# Substitutions in an antibody Fv directed at ThiS

The target, sulfur carrier protein ThiS from Betaproteobacteria: MEIELNGVSRQISHGSSVADLVAALSLTGKALAVAVNREVVSSNRWHEHVLESTDRVDIVRAIGGG

The starting antibody Fv: VH: QVQLVQSGAEVKKPGASVKVSCKAFGYTFTDYLIHWVRQAPGQGLEWVGYIDPEDGETKYAQKFQGRVTMTRDTSISTAYMELSRLRSDDTAVYYCARGLMQRDRDDLDVWGQGTMVTVSS VL: DIQMTQSPSSVSASVGDRVTIACRASQDIWDFVNWYQQRPGKAPQLLIYAADKLESGVPSRFSGSGSGTDFTLTINSLQPEDFATYYCQQYGPTTSTFGGGTKLEIK

A model of the two together, with the target as the first chain:
């Protein structure tokens, strides 16, 4: 299925969660901010948030207070 | 301009270690992963691993676990790869390459010039 | 580790030809494939990311396609500067791997 990831069309497996996407990008354990359709998804809810075709996903590295 | 500049060629004996450096210019060093990829003479590309310069996290190809250590010094925008217990089949050009930190991509868009490491008796 | 099986290992072609190079992943990797060109004596250069996205500055005669396990790089109207070795790369959740390479030679 197709999603928009950081402004770019991407192909992912149907039924994938936000957690699955983070893991596939090798980002598990990184400090991240994730939004789906402009709404923040807290990291403790990534595993339950199933992505849908045409979802707009934004993932950014949360640069911790340096 | 964005550039990665690597240390010079090394000649080593079997059993020794080598440490290759990769200095970044023209961008914020901690915003991008640094990957290491090697290429033996006449052979293909082989991924060795990466380091995240922000927090020092590393991932290594299983083949290199226990022999490779990747580090960085953020004060001089430099990444390092150390390979120990060298064998003749470690003879290769070792490249560093910049990977995009925002993880919709992990493509290697800027490469160093390569460092030839020769392991011979 | 995910295996990337690249074919053919070499191909001979003439200027103006269309060439297609294939990679197959040992498991579903979505569109997590990059393609690189390496000219003799040079570091590799990125051509295609995310299976089908053209990197900035890369000529439009290069294109990529595929998702899941089967991926292709196509070069339309081959130019003299395109004679090089081409590599696919998967990037996955734990490690990355390159295909074995395809050497494109002038006929």
């Amino acid at each position: 299925m197709e999603i928009e990831l950081n402004g770019v069309s991407r192909q992912i497996s149907h039924g994938s969660s936000v957690a699955d996407l983070v893991a596939a990008l090798s980002l598990t354990g990184k400090a991240l901010a994730v939004a789906v359709n402009r709404e923040v998804v807290s990291s403790n809810r990534w595993h339950e948030h199933v992505l849908e075709s045409t979802d707009r996903v934004d993932i950014v590295r949360a640069i911790g207070g340096g | 301009q964005v550039q990665l500049v690597q240390s010079g060629a090394e000649v080593k004996k079997p059993g020794a270690s080598v440490k290759v450096s990769c200095k970044a210019f023209g961008y914020t060093f901690t915003d991008y992963l640094i990957h290491w990829v090697r290429q033996a003479p006449g052979q293909g590309l082989e991924w060795v691993g990466y380091i995240d310069p922000e927090d020092g996290e590393t991932k290594y190809a299983q083949k290199f676990q226990g022999r490779v250590t990747m580090t960085r010094d953020t004060s001089i925008s430099t990444a390092y790869m150390e390979l120990s217990r060298l064998r003749s089949d470690d003879t290769a050009v070792y490249y560093c390459a910049r990977g995009l930190m925002q993880r919709d991509r992990d493509d290697l868009d800027v490469w160093g010039q390569g460092t030839m490491v020769t392991v011979s008796s | 580790d995910i295996q990337m099986t690249q074919s053919p290992s070499s191909v001979s072609a003439s200027v103006g030809d269309r060439v297609t190079i294939a990679c197959r992943a040992s498991q579903d990797i979505w569109d997590f494939v990059n393609w690189y060109q390496q000219r003799p004596g040079k570091a590799p250069q990125l051509l295609i990311y995310a299976a089908d996205k053209l990197e900035s500055g890369v000529p439009s005669r290069f294109s990529g396609s595929g998702s899941g396990t089967d991926f292709t790089l196509t070069i339309n109207s081959l130019q003299p500067e395109d004679f090089a070795t081409y590599y696919c790369q998967q990037y996955g959740p734990t490690t990355s791997t390159f295909g074995g390479g395809t050497k494109l030679e002038i006929k």

The site includes the target's strand residues Leu5, Val8 to Ile12 and Arg61, a helical surface formed by Asp20, Leu21 and Ala23 to Leu25, and loop residues such as Ser13, Ser26 and Lys30. The light-chain loops lie across strand and helix, while heavy-chain CDR-H2 faces target Lys30 and Arg61, and CDR-H3 reaches target Leu5 and Asn6.

All structures and binding changes here are computed predictions, not measurements. Numbering runs sequentially along each chain and follows no antibody scheme. Each design is built on and compared with the template, the best design so far, which is initially the starting Fv.

## CDR-H3 and the light-chain loops

Does heavy-chain R105I with light-chain T94N carry any binding penalty? None is predicted, and no bonus either, so the template stays. Heavy-chain Arg105 only grazes target Arg10, whereas isoleucine rests against target Leu25. Light-chain Asn94 turns a faint contact with target Ser26 into a backbone hydrogen bond. These gains may be cancelled by losses elsewhere: heavy-chain Asp104 gives up its contacts with target Leu5 and Arg10, and light-chain Ser67 leaves target Gln11.

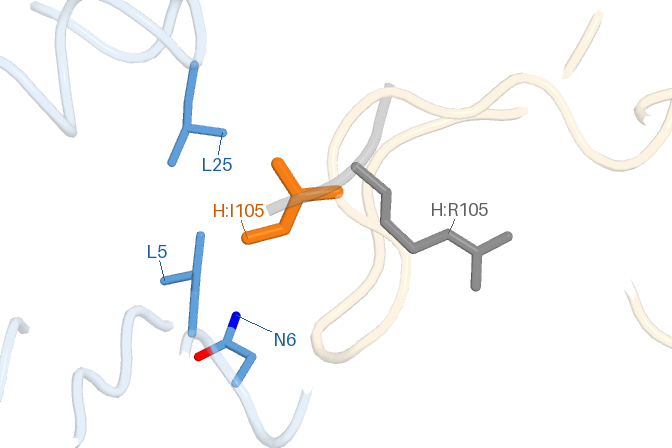
Heavy-chain R105I, with the old side chain in gray, the new one in orange, and target Leu5, Asn6 and Leu25 in blue. Here and below, any dashes link polar atoms that lie close in one sampled model; the text follows the consensus of the predictions, so the two can differ.

Does heavy-chain M101I with light-chain W30R strengthen, weaken or preserve binding? It weakens binding, by this estimate. Heavy-chain Met101 hardly meets target Leu27, but light-chain Trp30 spreads over target Ile12, Ser13, Ser16, Asp20, Leu21 and Ala24 and hydrogen-bonds to Ser13. The variant has no reliable predicted structure. A flexible, charged arginine plausibly suits this partly hydrophobic patch poorly, though the two substitutions cannot be separated.

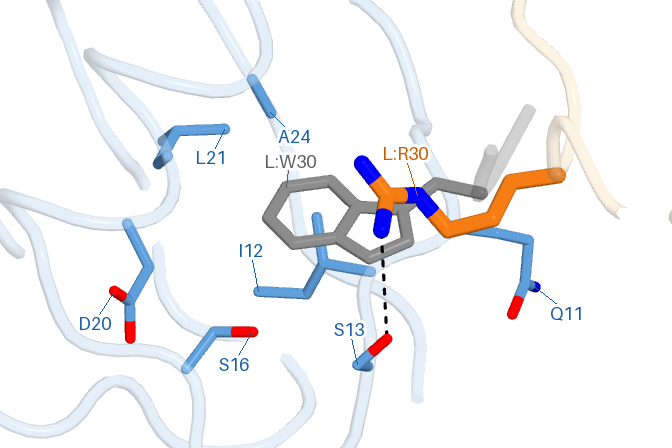
Light-chain W30R beside target Ile12, Ser13, Leu21 and Ala24.

Will the target be bound less tightly after light-chain W30Y/P93L? No, about equally tightly in the prediction, and neither substitution is kept. Tyr30 still covers target Ile12, Ser13 and Ala24, but loses Asp20 and Leu21 and moves its hydrogen bond to Ser16. Leu93 trades proline's backbone hydrogen bond to target Ser26 for packing and a backbone-to-backbone bond with Ala24, which might make up for the smaller ring.

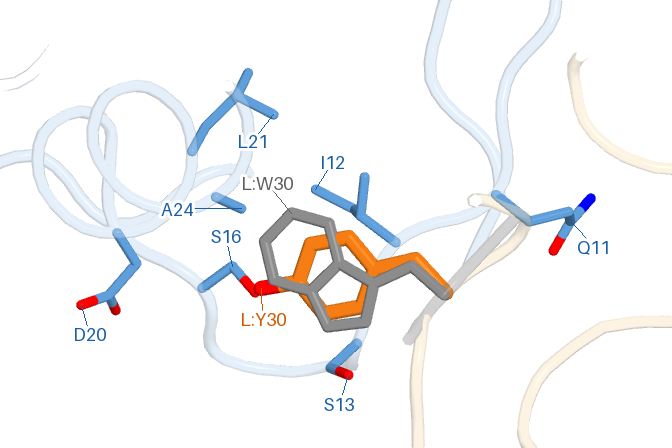
Light-chain W30Y with target Ile12, Ser13, Ser16 and Ala24.

Is light-chain W30Y/D31F likely to harm binding? Yes, it is predicted to be harmful. In the template, Asp31 lies against target Arg10 and Gln11, forming a salt bridge with the first and hydrogen bonds with the backbone of the second. Phenylalanine supplies neither charge nor side-chain hydrogen bonding. That is a plausible cost, but Trp30 changes too, and the variant's placement is uncertain.

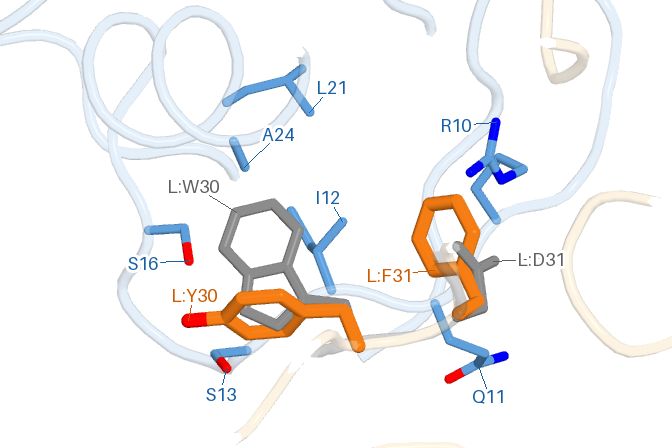
Light-chain W30Y/D31F laid onto the template's pose, near target Arg10, Gln11, Ile12 and Ser13.

Is there a binding penalty for heavy-chain D104W with light-chain W30V? Yes, a predicted penalty. Heavy-chain Asp104 ordinarily contacts target Leu5 and Asn6 and makes a backbone hydrogen bond to Arg10. Tryptophan adds considerable bulk there, while valine removes the broad ring at light-chain position 30. Either could be responsible, and no dependable structure is available to decide.

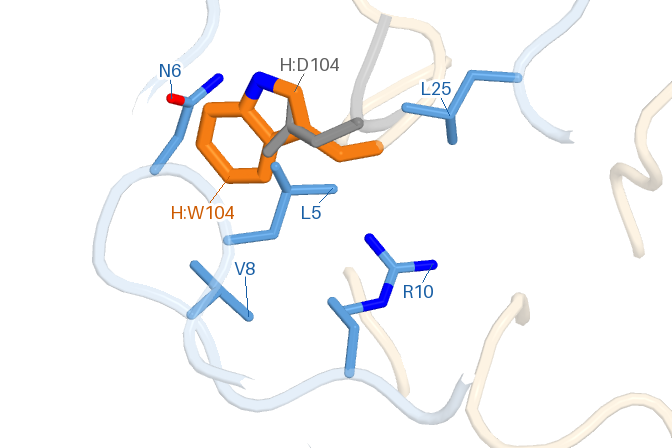
Heavy-chain D104W among target Leu5, Asn6, Arg10 and Leu25.

What is the best estimate for heavy-chain R103K with light-chain F32E: stronger, weaker or unchanged binding? Weaker, as computed. Heavy-chain Arg103 has no persistent target contact, and lysine preserves its charge. Light-chain Phe32 sits against target Ala24 and Leu25, nonpolar neighbours that would offer a carboxylate little in return for shedding water. Suspicion therefore falls on F32E, although the new contacts are unresolved.

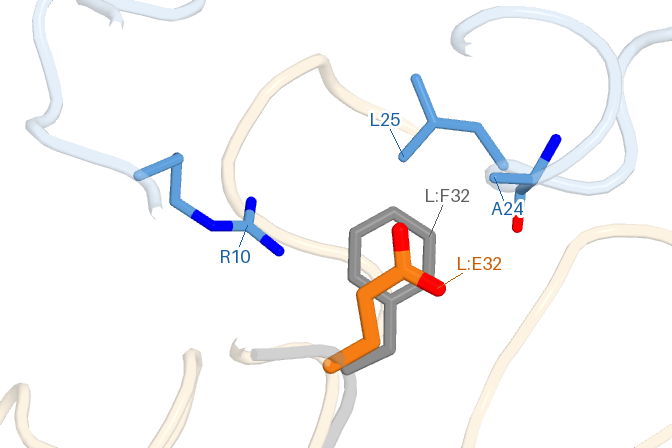
Light-chain F32E laid onto the template's pose, with target Arg10, Ala24 and Leu25.

Will light-chain A50L/P93I loosen the hold on the target? Yes, the modelled hold is looser. Ala50 tucks against target Arg10, and Pro93 makes a backbone hydrogen bond to target Ser26. The variant cannot be placed with confidence, so crowding of the arginine by leucine is only one possibility. Losing proline's constraint on CDR-L3 is another, though the earlier design containing P93L holds level.

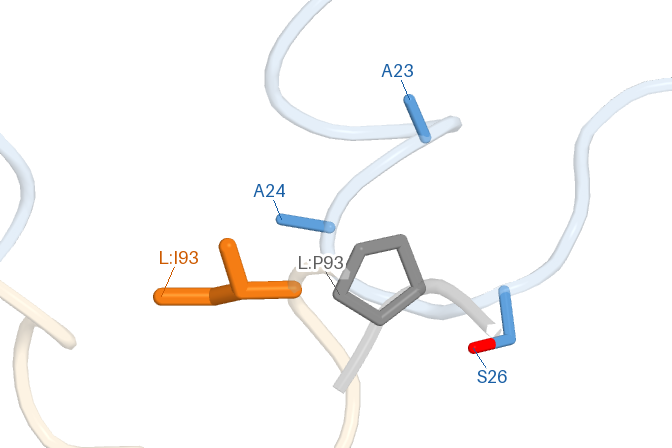
Light-chain P93I next to target Ala23, Ala24 and Ser26.

Is light-chain D31F alone likely to be harmful? Yes, binding is expected to suffer. This design isolates one half of W30Y/D31F and shows a cost even with Trp30 intact. No trustworthy pose emerges, but losing the carboxylate that pairs with target Arg10 is a reasonable explanation.

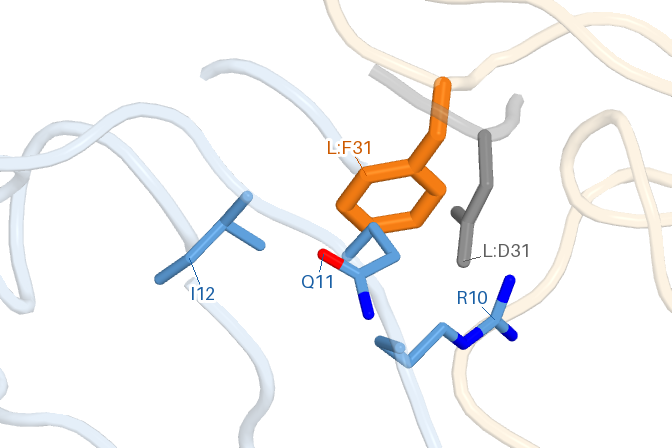
Light-chain D31F beside target Arg10, Gln11 and Ile12.

Any binding penalty from heavy-chain D104Y with light-chain P93K? None; the prediction is a bonus, and this design becomes the template. Where heavy-chain Asp104 meets target Leu5, Asn6 and Arg10, tyrosine contacts Asn6, Leu25, Leu27, Ile59 and Val60 and hydrogen-bonds to the Arg61 backbone. A ring with a polar tip seems suited to that mostly hydrophobic surface. Light-chain Lys93, meanwhile, exchanges proline's bond to target Ser26 for packing against Ala24, so the credit belongs to the pair.

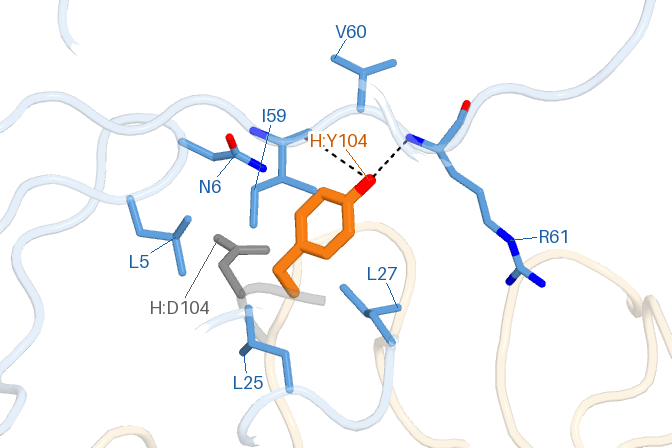
Heavy-chain D104Y with target Asn6, Leu25, Leu27, Ile59, Val60 and Arg61.

## CDR-H2 and CDR-L1

Would heavy-chain Y50R with light-chain D31N strengthen, weaken or preserve binding? It weakens binding greatly, by this estimate. Asparagine keeps roughly the shape of light-chain Asp31 but lacks the charge for its salt bridge to target Arg10. Heavy-chain Tyr50 only brushes target Ser26, and arginine there adds positive charge to a loop facing target Lys30 and Arg61. Both substitutions may spoil the charge match, though there is no reliable structure to confirm it.

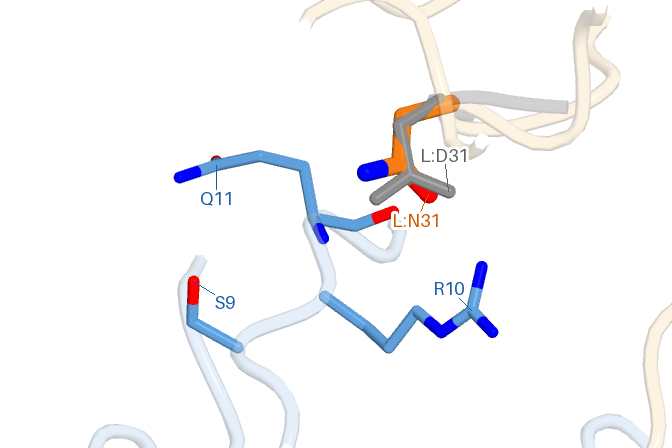
Light-chain D31N near target Ser9, Arg10 and Gln11.

Will the target be bound less tightly after light-chain W30Y alone? Yes, less tightly, according to the prediction. Tyrosine again keeps target Ile12, Ser13 and Ala24 and bonds to Ser16, while losing Asp20, Leu21 and the Ser13 hydrogen bond. Light-chain Phe32 gains a contact with target Arg10, apparently too little to replace tryptophan's reach. The level result for W30Y/P93L may thus reflect compensation by Leu93, although the templates differ.

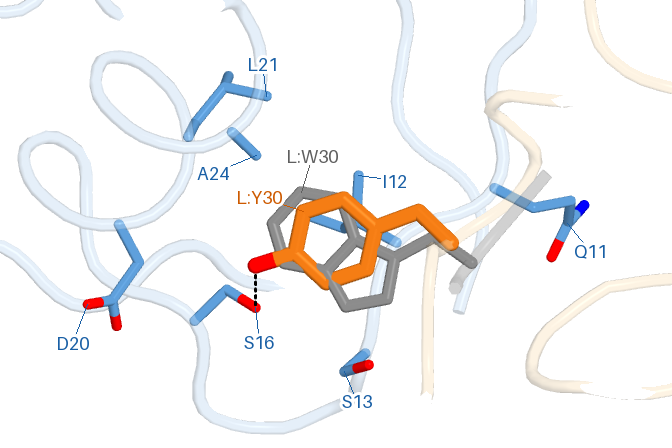
Light-chain W30Y with target Ile12, Ser13, Ser16, Asp20, Leu21 and Ala24.

Is heavy-chain D55S likely to hurt binding? Yes, the computed effect is harmful. In this template Asp55 forms a salt bridge with target Lys30, whereas the shorter, neutral serine makes no lasting target contact. The charge pair appears to matter even with other acidic residues nearby in CDR-H2.

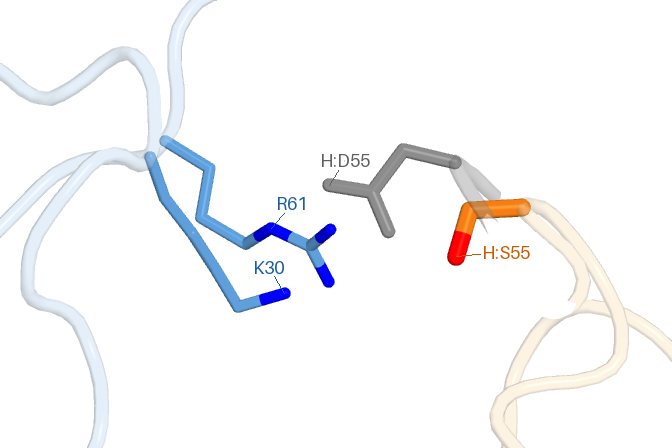
Heavy-chain D55S with target Lys30 and Arg61.

## Around target Ala24 and Ser26

Does heavy-chain Y104D with light-chain G92F bring a binding penalty? No, a large predicted bonus, and this design is the new template. Heavy-chain position 104 returns to aspartate, surrendering tyrosine's broad contacts and regaining target Leu5 and the backbone bond to Arg10. Light-chain Gly92 scarcely reaches target Ala24 and Ser26, while phenylalanine presses against Ala24. Covering that helical surface may drive the gain, but neither substitution is tested alone, and the contacts do not explain its size.

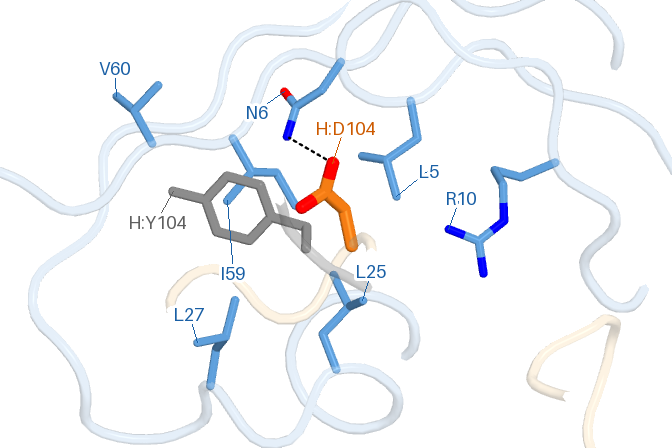
Heavy-chain Y104D among target Leu5, Asn6, Arg10, Leu25 and Leu27.

Does light-chain T94G strengthen, weaken or preserve binding? It strengthens binding, by this estimate, and joins the template. Thr94 makes a backbone hydrogen bond to target Ser26, whereas glycine only skims Ala24 and Ser26. However, heavy-chain Tyr50 now hydrogen-bonds to that serine. Removing the branched side chain may give the neighbouring loops room or flexibility to settle.

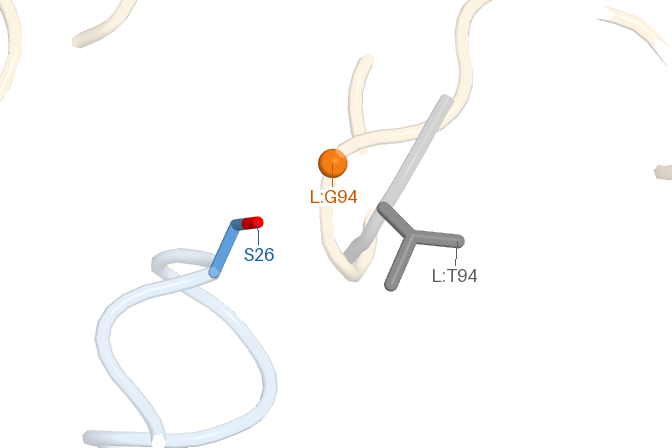
Light-chain T94G beside target Ser26.

Will heavy-chain Y50H leave the target less tightly bound? No, predicted binding is about equal, and the template keeps tyrosine. Histidine loses the hydrogen bond to target Ser26 and finds no stable replacement, while heavy-chain Asp104 loses contact with target Asn6. The Ser26 bond therefore seems dispensable, which cautions against making it the whole explanation for light-chain T94G.

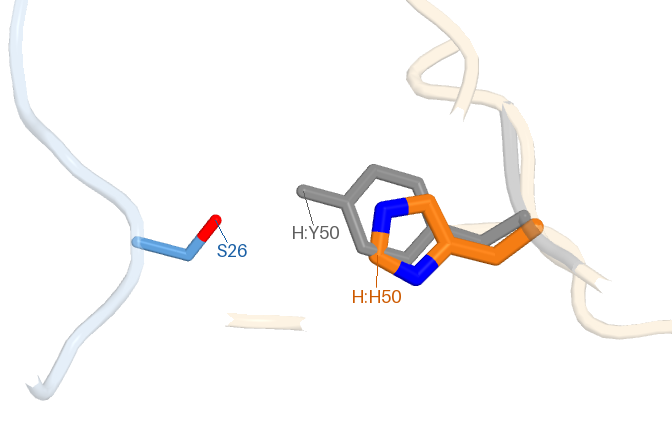
Heavy-chain Y50H beside target Ser26.

## Along the target's Arg10 strand

Is light-chain D31W/F32E likely to be harmful to binding? Yes, severely so in the prediction. Trp31 contacts target Leu5, Arg10 and Leu25 but lacks aspartate's salt bridge and hydrogen bonds. Glu32 retains only a trace of phenylalanine's contact with target Ala24 and Leu25. Target Arg10 also loses heavy-chain Asp104 and light-chain Ala50 as partners and ends up near the like charge of light-chain Lys53, while light-chain Trp30 loses target Asp20. New hydrophobic contact apparently cannot repay this disruption.

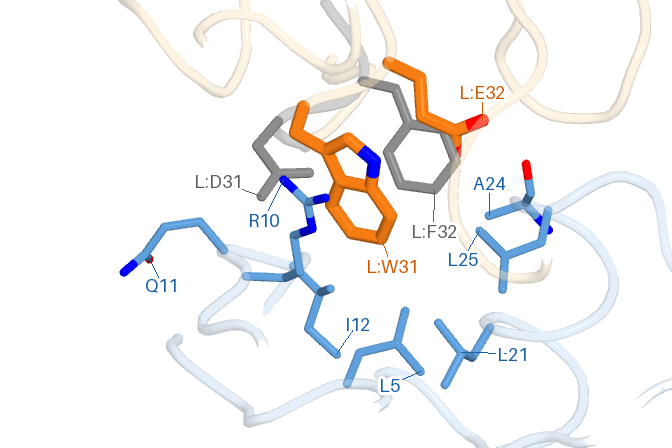
Light-chain D31W/F32E with target Leu5, Arg10, Gln11, Ala24 and Leu25.

Any binding penalty from light-chain W30V/A50W? Yes, a large predicted one. Val30 reaches only target Gln11 and Ile12, abandoning the helix that tryptophan covers. Trp50 adds target Val8 to alanine's contact with Arg10. Nearby, light-chain Asp28 loses its hydrogen bond to target Ser13, and target Gln11 loses both its backbone pairing with light-chain Asp31 and its contact with light-chain Ser67. Together the substitutions seem to unseat CDR-L1.

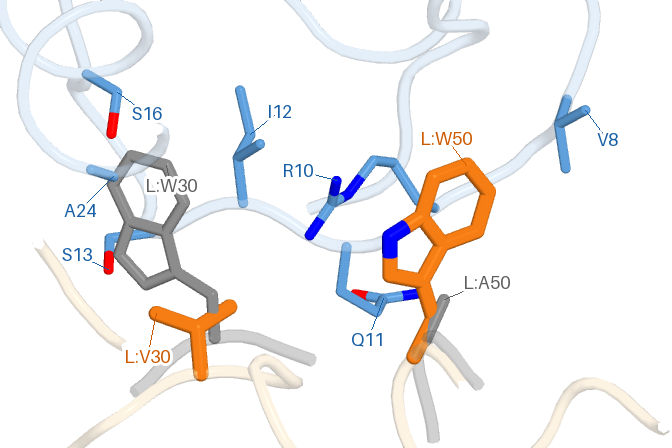
Light-chain W30V/A50W with target Val8, Arg10, Gln11, Ile12 and Ser13.

## The whole interface

The best design overall carries light-chain G92F/P93K/T94G with the starting heavy chain, and is predicted to bind far better than the starting Fv.

Its sequence: VH: QVQLVQSGAEVKKPGASVKVSCKAFGYTFTDYLIHWVRQAPGQGLEWVGYIDPEDGETKYAQKFQGRVTMTRDTSISTAYMELSRLRSDDTAVYYCARGLMQRDRDDLDVWGQGTMVTVSS VL: DIQMTQSPSSVSASVGDRVTIACRASQDIWDFVNWYQQRPGKAPQLLIYAADKLESGVPSRFSGSGSGTDFTLTINSLQPEDFATYYCQQYFKGTSTFGGGTKLEIK

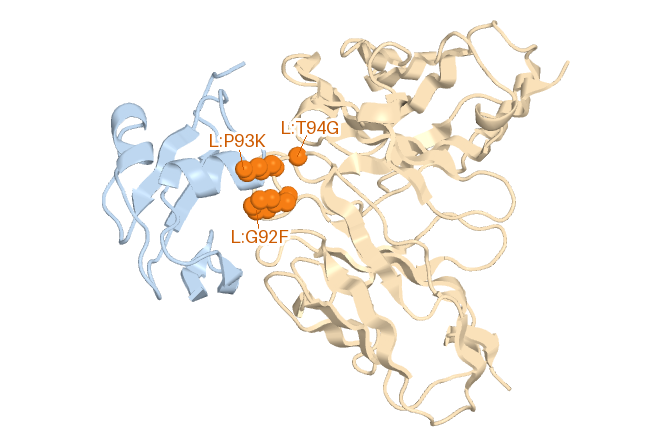
The final complex, with the target in pale blue, the binder in pale orange and side chains that differ from the start as orange spheres.

The predictions favor a broad aromatic side chain at light-chain position 30, where tryptophan spans target strand and helix more fully than tyrosine. Next to it they favor light-chain Asp31, pairing with target Arg10 and the Gln11 backbone. Heavy-chain CDR-H2 is best kept acidic, with Asp52, Asp55 and Glu57 facing the basic patch of target Lys30 and Arg61, although only Asp55 is tested.

Around target Ala24 and Leu25, the favored combination is light-chain Phe32 and Phe92 for nonpolar packing, Lys93 bonding through its backbone, and a small Gly94. Only the glycine's benefit is isolated. Heavy-chain position 50 accepts tyrosine or histidine, and both aspartate and tyrosine at heavy-chain 104 appear in improved designs.

The predictions argue against shrinking light-chain Trp30 or removing the charge of light-chain Asp31 or heavy-chain Asp55. On the weaker evidence of paired substitutions, they also disfavor glutamate at light-chain 32, bulk at light-chain 50, and arginine at light-chain 30 or heavy-chain 50.